Engineer: A glutamine sits among leucines on a helical face of the target, the SpnB-like Rossmann fold domain-containing protein from Actinoplanes sp. DH11. The binder is an antibody Fv, numbered sequentially along each chain.

Target: LYEVQLLPAAAVEPIGDVDLVEVGGDPDVHVATSVVLARLQEALLTDRRLVVVTRGEDLALAAVRGLVRSAQSEHPGRFVLVDT

Starting binder: VH: EVKLQESGGGLVQPGGSMKLSCVASGFDVSNYNMSWVRQSPEKGLEWVAEIQTKMLFYATHYAESVKGKFIISRDDSKSRLYLQMNSLRAEDTGIYYCVLSHWLIPTFKYWGQGTSVTVSS VL: DIQLTQSPAFMAASPGEKVTITCSVSSSVSSLFLHWYQQKSETSPKPWIYGASRLMSGVPVRFSGSGSGTSYSLTISSMEAEDAATYYCQQRSGFTATFGGGTKLEIK

Here is the predicted structure of the unmutated complex.
């Protein structure tokens, strides 16, 4: 299973049209990539930016990072990847 | 120019099998999810199955009406999409379209011309 | 299972008339994944409107789309002969897709 959570408001304040998704733990790779894909599509179609935070070194998280980098290449400036 | 060409349709008896193929030309299919959509007078347009990109692990999804009897697959090196159809019934009759959608933008952007499948005694 | 009901199933419009075609969805869906397709006789469908309201490249600006939740529409501000076609709505929730039954639009 994967975990998707928003960062606490006090730690990260949204600026403008920016959304946040966090993926950590030991997720199933298909679930993690599917959830992040939906968030990438949502941000793109609503003209919002998305920050994707990955926490850990699981192979599923590496797949999520690859997905986000591909989205960054297609749409420069729309997506940020934070690898923790 | 993007072109999609389906083949492999025809007449088949109930209970029979058939394999559809689609070849894409004019672009790189690696960034596209690939789908089959069928059309009949009785049911109109009906999505059948989709296979996602390599980056999404070639994950497959099927309409409930075809689960367990149809198998979608792709060969990116040959720019081809396939649909193995087994245990065919009359309700599977229709025109089968090869359809591509970009992995990030979910509309069905490119459609082939279709291949006709008739399941009849 | 999500069902899409289009209305009307058939209509005719004179040149210059405003046309509105509706798509009712059996349960609420995201407008981001509600799309419209145009199909002319003897041809395959073409993508026309995506994300409920965004025109595909090359679609005339007389077309527009709107809606949210369970109710969506496609509007032609001024009918032209070339707009005669069948229009289908589609939703893509989760990993599946569902089409409406279509609206056949003819020119008077």
């Amino acid at each position: 299973l994967y975990e998707v959570q928003l960062l606490p408001a006090a730690a990260v304040e949204p600026i403008g049209d920016v959304d946040l998704v966090e993926v950590g733990g030991d997720p199933d790779v298909h679930v993690a990539t599917s959830v992040v894909l939906a968030r990438l599509q949502e941000a793109l179609l609503t003209d919002r930016r998305l920050v994707v935070v990955t926490r850990g070194e699981d192979l599923a998280l590496a797949a999520v990072r690859g997905l986000v980098r591909s989205a960054q290449s297609e749409h420069p400036g729309r997506f940020v990847l934070v690898d923790t | 120019e993007v072109k999609l060409q389906e083949s492999g349709g025809g007449l088949v008896q109930p209970g029979g099998s058939m394999k559809l193929s689609c070849v894409a030309s004019g672009f790189d299919v690696s960034n596209y999810n690939m789908s089959w959509v069928r059309q009949s007078p009785e049911k109109g347009l009906e999505w059948v199955a989709e296979i996602q990109t390599k980056m999404l692990f070639y994950a497959t999804h099927y309409a409930e009406s075809v689960k367990g009897k149809f198998i979608i697959s792709r060969d990116d090196s040959k720019s081809r999409l396939y649909l193995q159809m087994n245990s065919l019934r009359a309700e599977d009759t229709g025109i089968y379209y090869c359809v591509l959608s970009h992995w990030l933008i979910p509309t069905f952007k490119y459609w082939g011309q279709g291949t006709s499948v008739t399941v009849s005694s | 299972d999500i069902q899409l009901t289009q209305s009307p199933a058939f209509m005719a419009a004179s040149p210059g008339e405003k046309v509105t075609i509706t798509c009712s969805v059996s349960s609420s869906v995201s407008s981001l994944f509600l799309h419209w397709y145009q199909q002319k006789s003897e041809t395959s469908p073409k993508p026309w409107i995506y994300g409920a309201s965004r025109l595909m490249s090359g679609v005339p600006v007389r077309f527009s789309g709107s809606g949210s939740g369970t109710s969506y529409s496609l509007t032609i501000s001024s009918m032209e002969a070339e707009d005669a076609a069948t229009y289908y709505c589609q939703q893509r929730s989760g990993f599946t897709a569902t089409f409406g039954g279509g609206t056949k639009l003819e020119i008077k």

How do they meet?

Analyst: That glutamine is target Gln41. Heavy-chain CDR-H3 lies against it and the nearby leucines, CDR-H2 reaches target Val29 and His30, and the light chain covers the helix end around target Leu45. The structures here are modeled, so every effect on binding is a prediction.

Engineer: What happens with heavy-chain P106S and light-chain F33S together?

Analyst: Pro106 in CDR-H3 grazes target Gln41 and Leu45, while Phe33 in CDR-L1 packs against both. The result is a large predicted loss. Neither serine keeps a steady contact. Removing both rings may leave that patch uncovered and the loop looser, but their shares cannot be separated. The starting design remains the template, the best so far and the base for each edit.

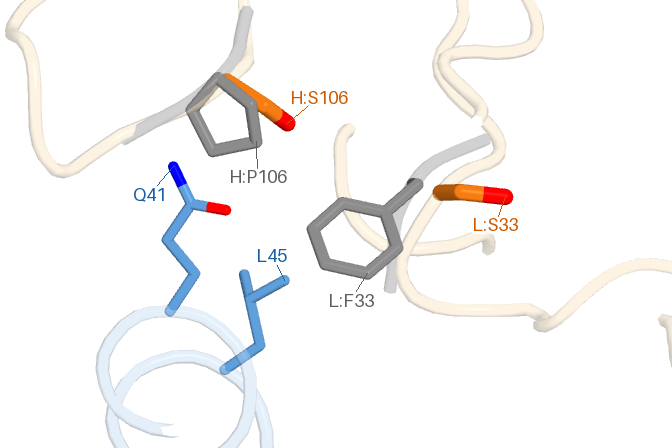
Light-chain F33S and heavy-chain P106S near target Gln41 and Leu45, with old side chains gray, new ones orange and target residues blue. Throughout, dashed lines are the polar contacts of just the one model drawn; only those that persist from model to model count as bonds in the text.

Engineer: How about F57K with W103M, both in the heavy chain?

Analyst: Phe57 in CDR-H2 rests on target Val29 and His30. Trp103 in CDR-H3 spans target Leu37, Leu67, Ser70 and Ala71, and makes a backbone hydrogen bond to Gln41. This design ranks far lower, with no reliable pose to inspect. Losing aromatic packing at both places is a plausible cause.

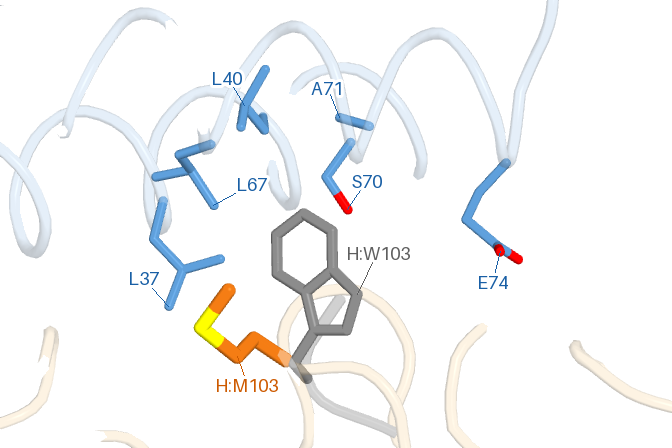
Heavy-chain W103M with target Leu37, Leu40, Leu67, Ser70, Ala71 and Glu74.

Engineer: And heavy-chain F57H alone?

Analyst: It changes the ring lying on target Val29 and His30, and brings a predicted loss. Histidine still meets His30 but lets go of Val29. A smaller, more polar ring probably covers the valine's nonpolar surface less well.

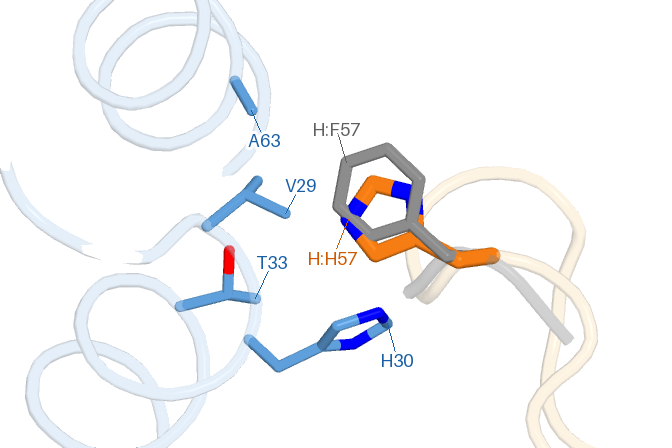
Heavy-chain F57H beside target Val29, His30, Thr33 and Ala63.

Engineer: What if heavy-chain W103M is paired with light-chain R54K?

Analyst: Trp103 bridges the target's Leu37 and Leu67 helices. Arg54 in CDR-L2 forms a salt bridge with target Asp47 and a hydrogen bond to the Leu45 backbone. The pair ranks lower. Met103 packs only against Leu67, with a backbone hydrogen bond now to target Glu74, and Lys54 merely brushes Asp47. Heavy-chain Asn31 and Leu104 gain hydrogen bonds, while light-chain Leu32 leaves target Glu42 and Thr46. Methionine lacks the indole's breadth and lysine lacks arginine's forked hydrogen-bonding head, so either could contribute.

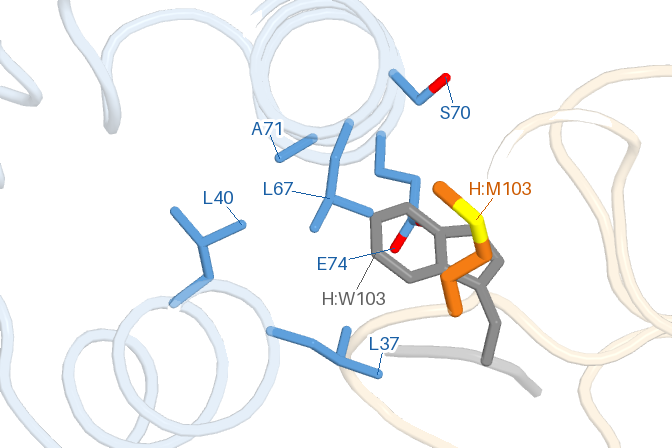
Heavy-chain W103M shown among target Leu37, Leu67, Ser70, Ala71 and Glu74.

Engineer: What does heavy-chain P106T do?

Analyst: The proline only skims target Gln41 and Leu45. Replacing it gives a predicted loss. Threonine still skims Gln41, so contacts explain little. Proline restricts the backbone and may hold CDR-H3 in a shape that suits this surface.

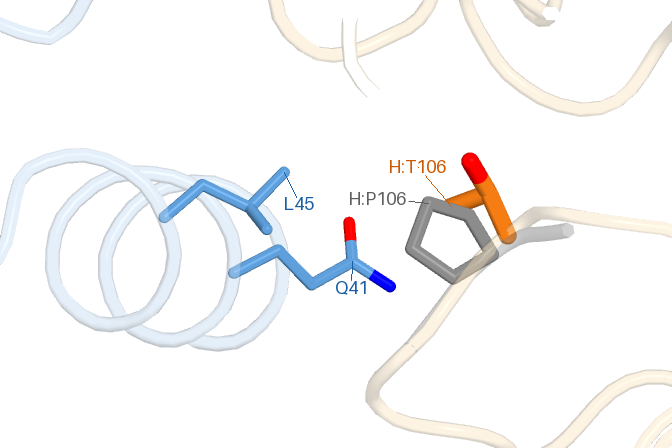
Heavy-chain P106T near target Gln41 and Leu45.

Engineer: And light-chain F33N?

Analyst: Phe33 lies against target Gln41 and Leu45. With asparagine there, the ranking is about unchanged. Asn33 has no lasting target contact, and heavy-chain Leu104 stops packing on Gln41. The phenyl ring apparently adds less than its contacts suggest. The template keeps Phe33.

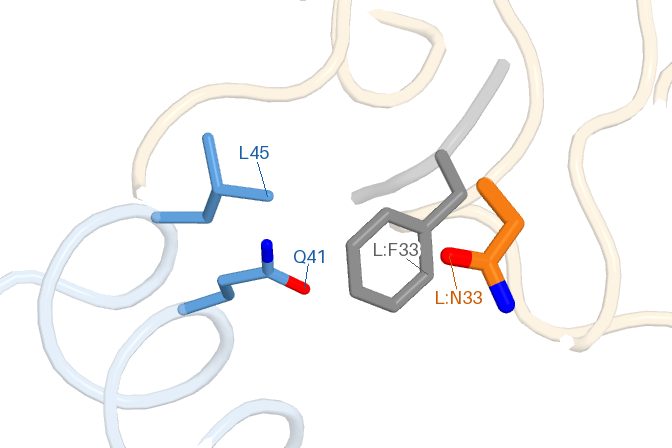
Light-chain F33N beside target Gln41 and Leu45.

Engineer: Where does heavy-chain L104Q with light-chain R54M land?

Analyst: Leu104 in CDR-H3 nestles among target Leu40, Gln41, Leu44 and Ala71, and Arg54 holds target Asp47 and the Leu45 backbone. The predicted loss is large. No dependable pose emerges. An amide in a mostly nonpolar hollow could be costly, and methionine cannot form a salt bridge, but neither edit is isolated.

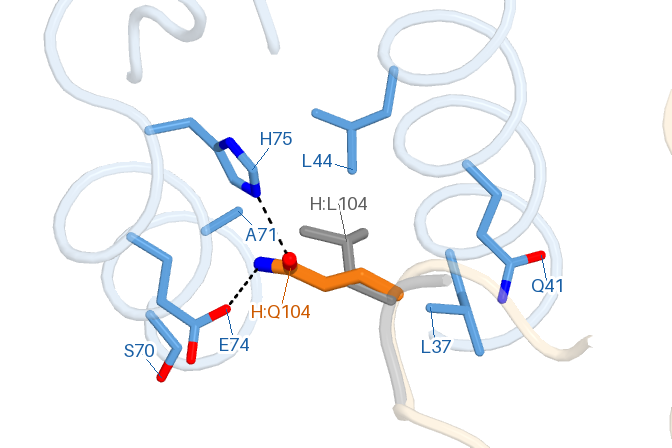
Heavy-chain L104Q with target Leu37, Gln41, Leu44, Ala71 and Glu74.

Engineer: What about light-chain F33V?

Analyst: This swaps the ring on target Gln41 and Leu45 for a short nonpolar branch. The design ranks about level with the template, which stays. Like asparagine, valine makes no steady contact, and heavy-chain Leu104 again loses its packing on Gln41. The position seems to tolerate smaller side chains, polar or not.

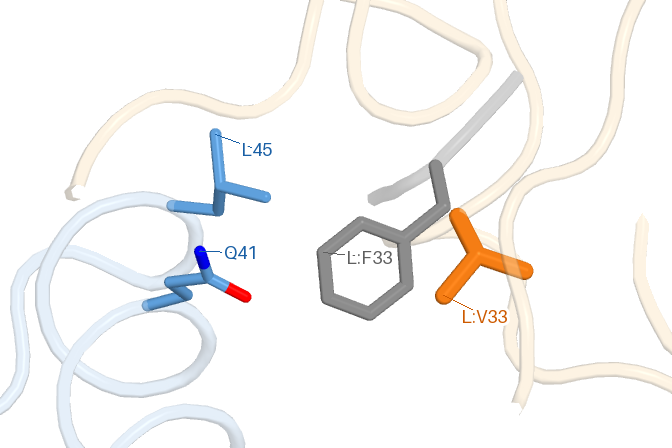
Light-chain F33V near target Gln41 and Leu45.

Engineer: How does heavy-chain L56Q fare?

Analyst: Leu56 in CDR-H2 packs against target Leu37. The edited design ranks lower. Glutamine makes only glancing contact with target His30, Thr33, Leu37 and Leu67. Heavy-chain Leu104 takes over Trp103's backbone hydrogen bond to target Gln41 and loses its own packing there. A polar amide is probably a poor substitute for leucine against leucine.

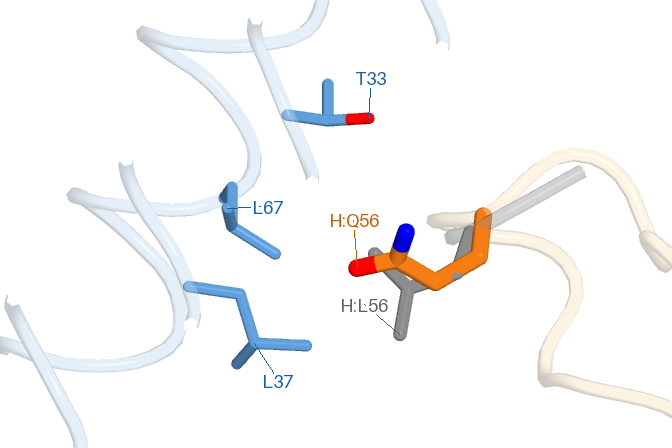
Heavy-chain L56Q with target Thr33, Leu37 and Leu67.

Engineer: And heavy-chain P106Y?

Analyst: Tyrosine replaces the proline that lightly touches target Gln41 and Leu45. A large predicted loss follows, and the model settles on no trustworthy pose. As with threonine, the loop loses proline's constraint, and the bulky ring may also crowd the interface.

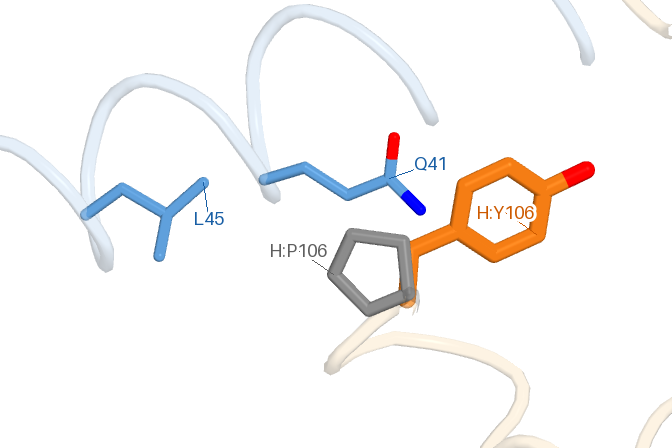
Heavy-chain P106Y beside target Gln41 and Leu45.

Engineer: What comes of heavy-chain T53V with light-chain F33Y?

Analyst: Thr53 in CDR-H2 has no steady target contact, and Phe33 covers target Gln41 and Leu45. Together the edits give a predicted gain, and this design becomes the template. Val53 also stays off the target. Tyr33 lightly touches target Ala38, Gln41, Glu42 and Leu45, while heavy-chain Leu104 loses its packing on Gln41. A hydroxyl may suit this partly polar patch, or valine may settle its loop. The contacts do not say which.

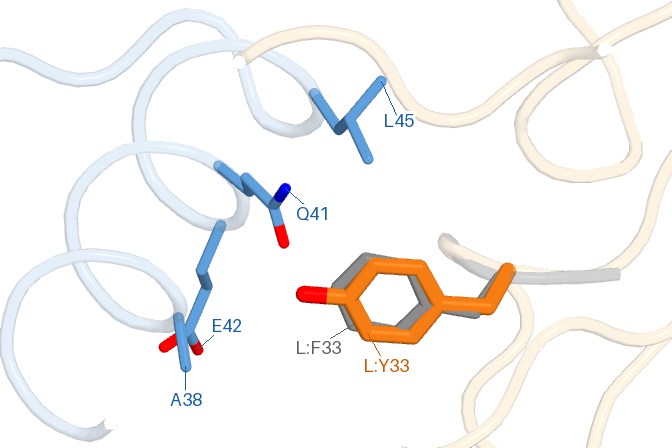
Light-chain F33Y with target Ala38, Gln41, Glu42 and Leu45.

Engineer: On that template, what does light-chain L32A do?

Analyst: Leu32 in CDR-L1 presses on target Glu42, Leu45 and Thr46. The alanine version ranks higher and is carried forward as the template. Ala32 keeps Glu42 and Leu45 and releases Thr46. In the heavy chain, Leu104 and Pro106 now pack against target Gln41, and Ile105 against Leu44. Trimming the leucine likely lets CDR-H3 sit closer to the helix.

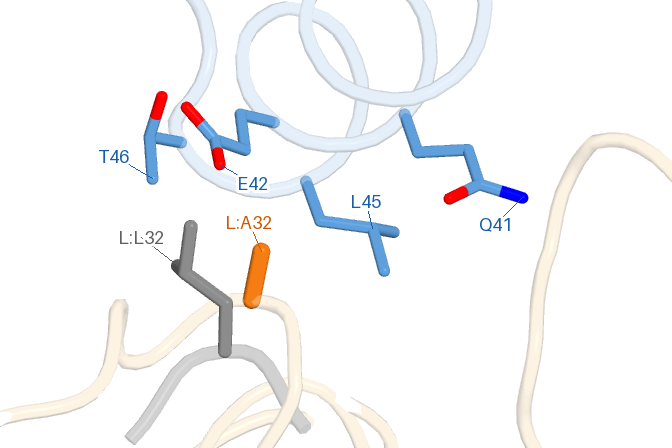
Light-chain L32A beside target Gln41, Glu42, Leu45 and Thr46.

Engineer: And heavy-chain H102K?

Analyst: His102 in CDR-H3 rests against target Glu74. The edit produces a predicted loss. Lysine forms a salt bridge with Glu74, and heavy-chain Trp103 gains a hydrogen bond to it. However, heavy-chain Leu104 comes off target Gln41 and light-chain Ser30 off Glu42. Pairing charges has a cost in shed water, and here it may not repay the lost packing.

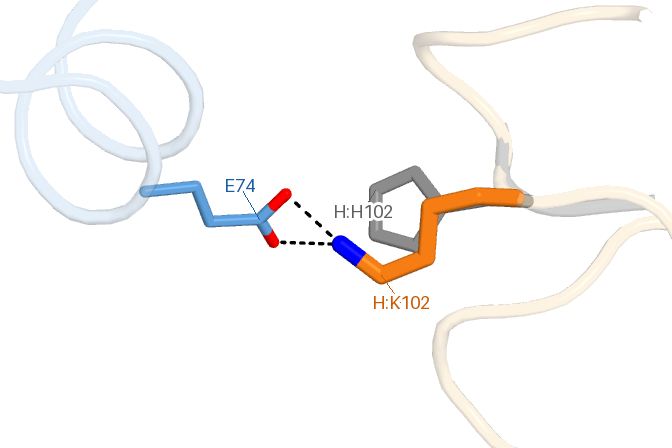
Heavy-chain H102K next to target Glu74.

Engineer: What about heavy-chain M55I?

Analyst: Met55 in CDR-H2 lies across target Leu67 and Ser70. With isoleucine, the design ranks lower. Ile55 holds only Leu67. Heavy-chain Phe57 picks up target Thr33 and Leu104 picks up Glu74, but Leu104 loses Gln41, Ile105 loses Leu44, and light-chain Ser30 loses Glu42. The shorter, branched side chain may shift how the whole binder sits.

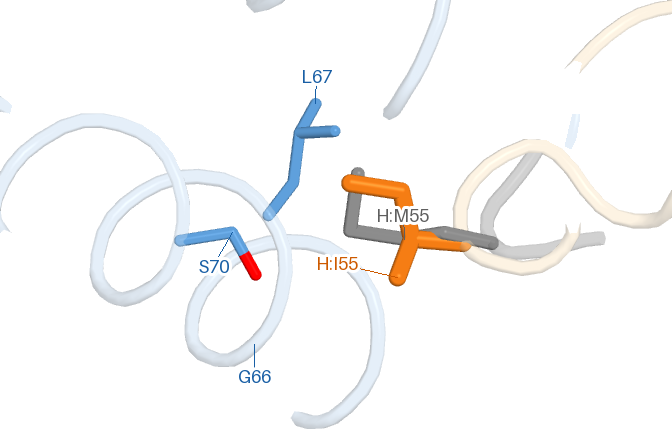
Heavy-chain M55I with target Gly66, Leu67 and Ser70.

Engineer: How does heavy-chain F57I with light-chain S31D compare?

Analyst: Phe57 packs against target Val29 and His30, and Ser31 in CDR-L1 just grazes target Thr46. This pair ranks far lower. Ile57 retains both partners, Asp31 has no steady contact, and light-chain Ser30 loses target Glu42. These changes hardly explain so large a drop. Aspartate may be repelled by the target's Glu42 and Asp47, or isoleucine may fit less well than a flat ring.

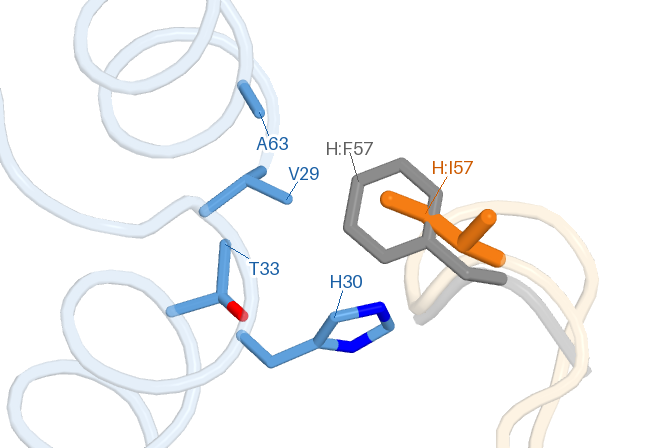
Heavy-chain F57I near target Val29, His30, Thr33 and Ala63.

Engineer: Which design is best overall?

Analyst: The one carrying heavy-chain T53V with light-chain F33Y and L32A. It ranks far higher than the start, with a confidently predicted interface. In this model, light-chain Tyr33 hydrogen-bonds to target Gln41 and the Ala38 backbone.

Its sequence: VH: EVKLQESGGGLVQPGGSMKLSCVASGFDVSNYNMSWVRQSPEKGLEWVAEIQVKMLFYATHYAESVKGKFIISRDDSKSRLYLQMNSLRAEDTGIYYCVLSHWLIPTFKYWGQGTSVTVSS VL: DIQLTQSPAFMAASPGEKVTITCSVSSSVSSAYLHWYQQKSETSPKPWIYGASRLMSGVPVRFSGSGSGTSYSLTISSMEAEDAATYYCQQRSGFTATFGGGTKLEIK

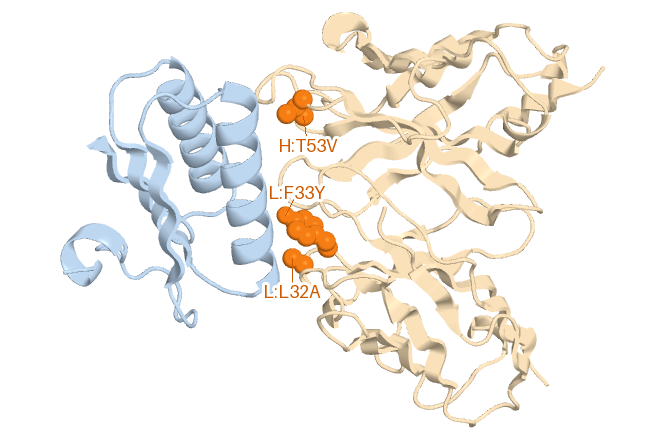
The final complex, with the target pale blue, the binder pale orange and side chains that differ from the start as orange spheres.

Engineer: So what does this target want from a binder?

Analyst: The predictions favor nonpolar cover for its helical leucines. Heavy-chain Trp103 and Leu104 fill the center, though both are edited only alongside other changes, and Pro106 seems to shape their loop. CDR-H2 does best with flexible Met55 over target Leu67 and Ser70, Leu56 on Leu37, and Phe57 on Val29 and His30. Heavy-chain His102 is preferred to lysine at target Glu74.

In the light chain, they favor small Ala32 against target Glu42 and Leu45, and retain Arg54 at Asp47, although its separate worth is untested. Position 33 is tolerant, with tyrosine favored in company with heavy-chain Val53.

They argue against polar replacements on the nonpolar patches, replacing heavy-chain Pro106, leucine's bulk at light-chain 32, and adding a salt bridge at the expense of packing around target Gln41.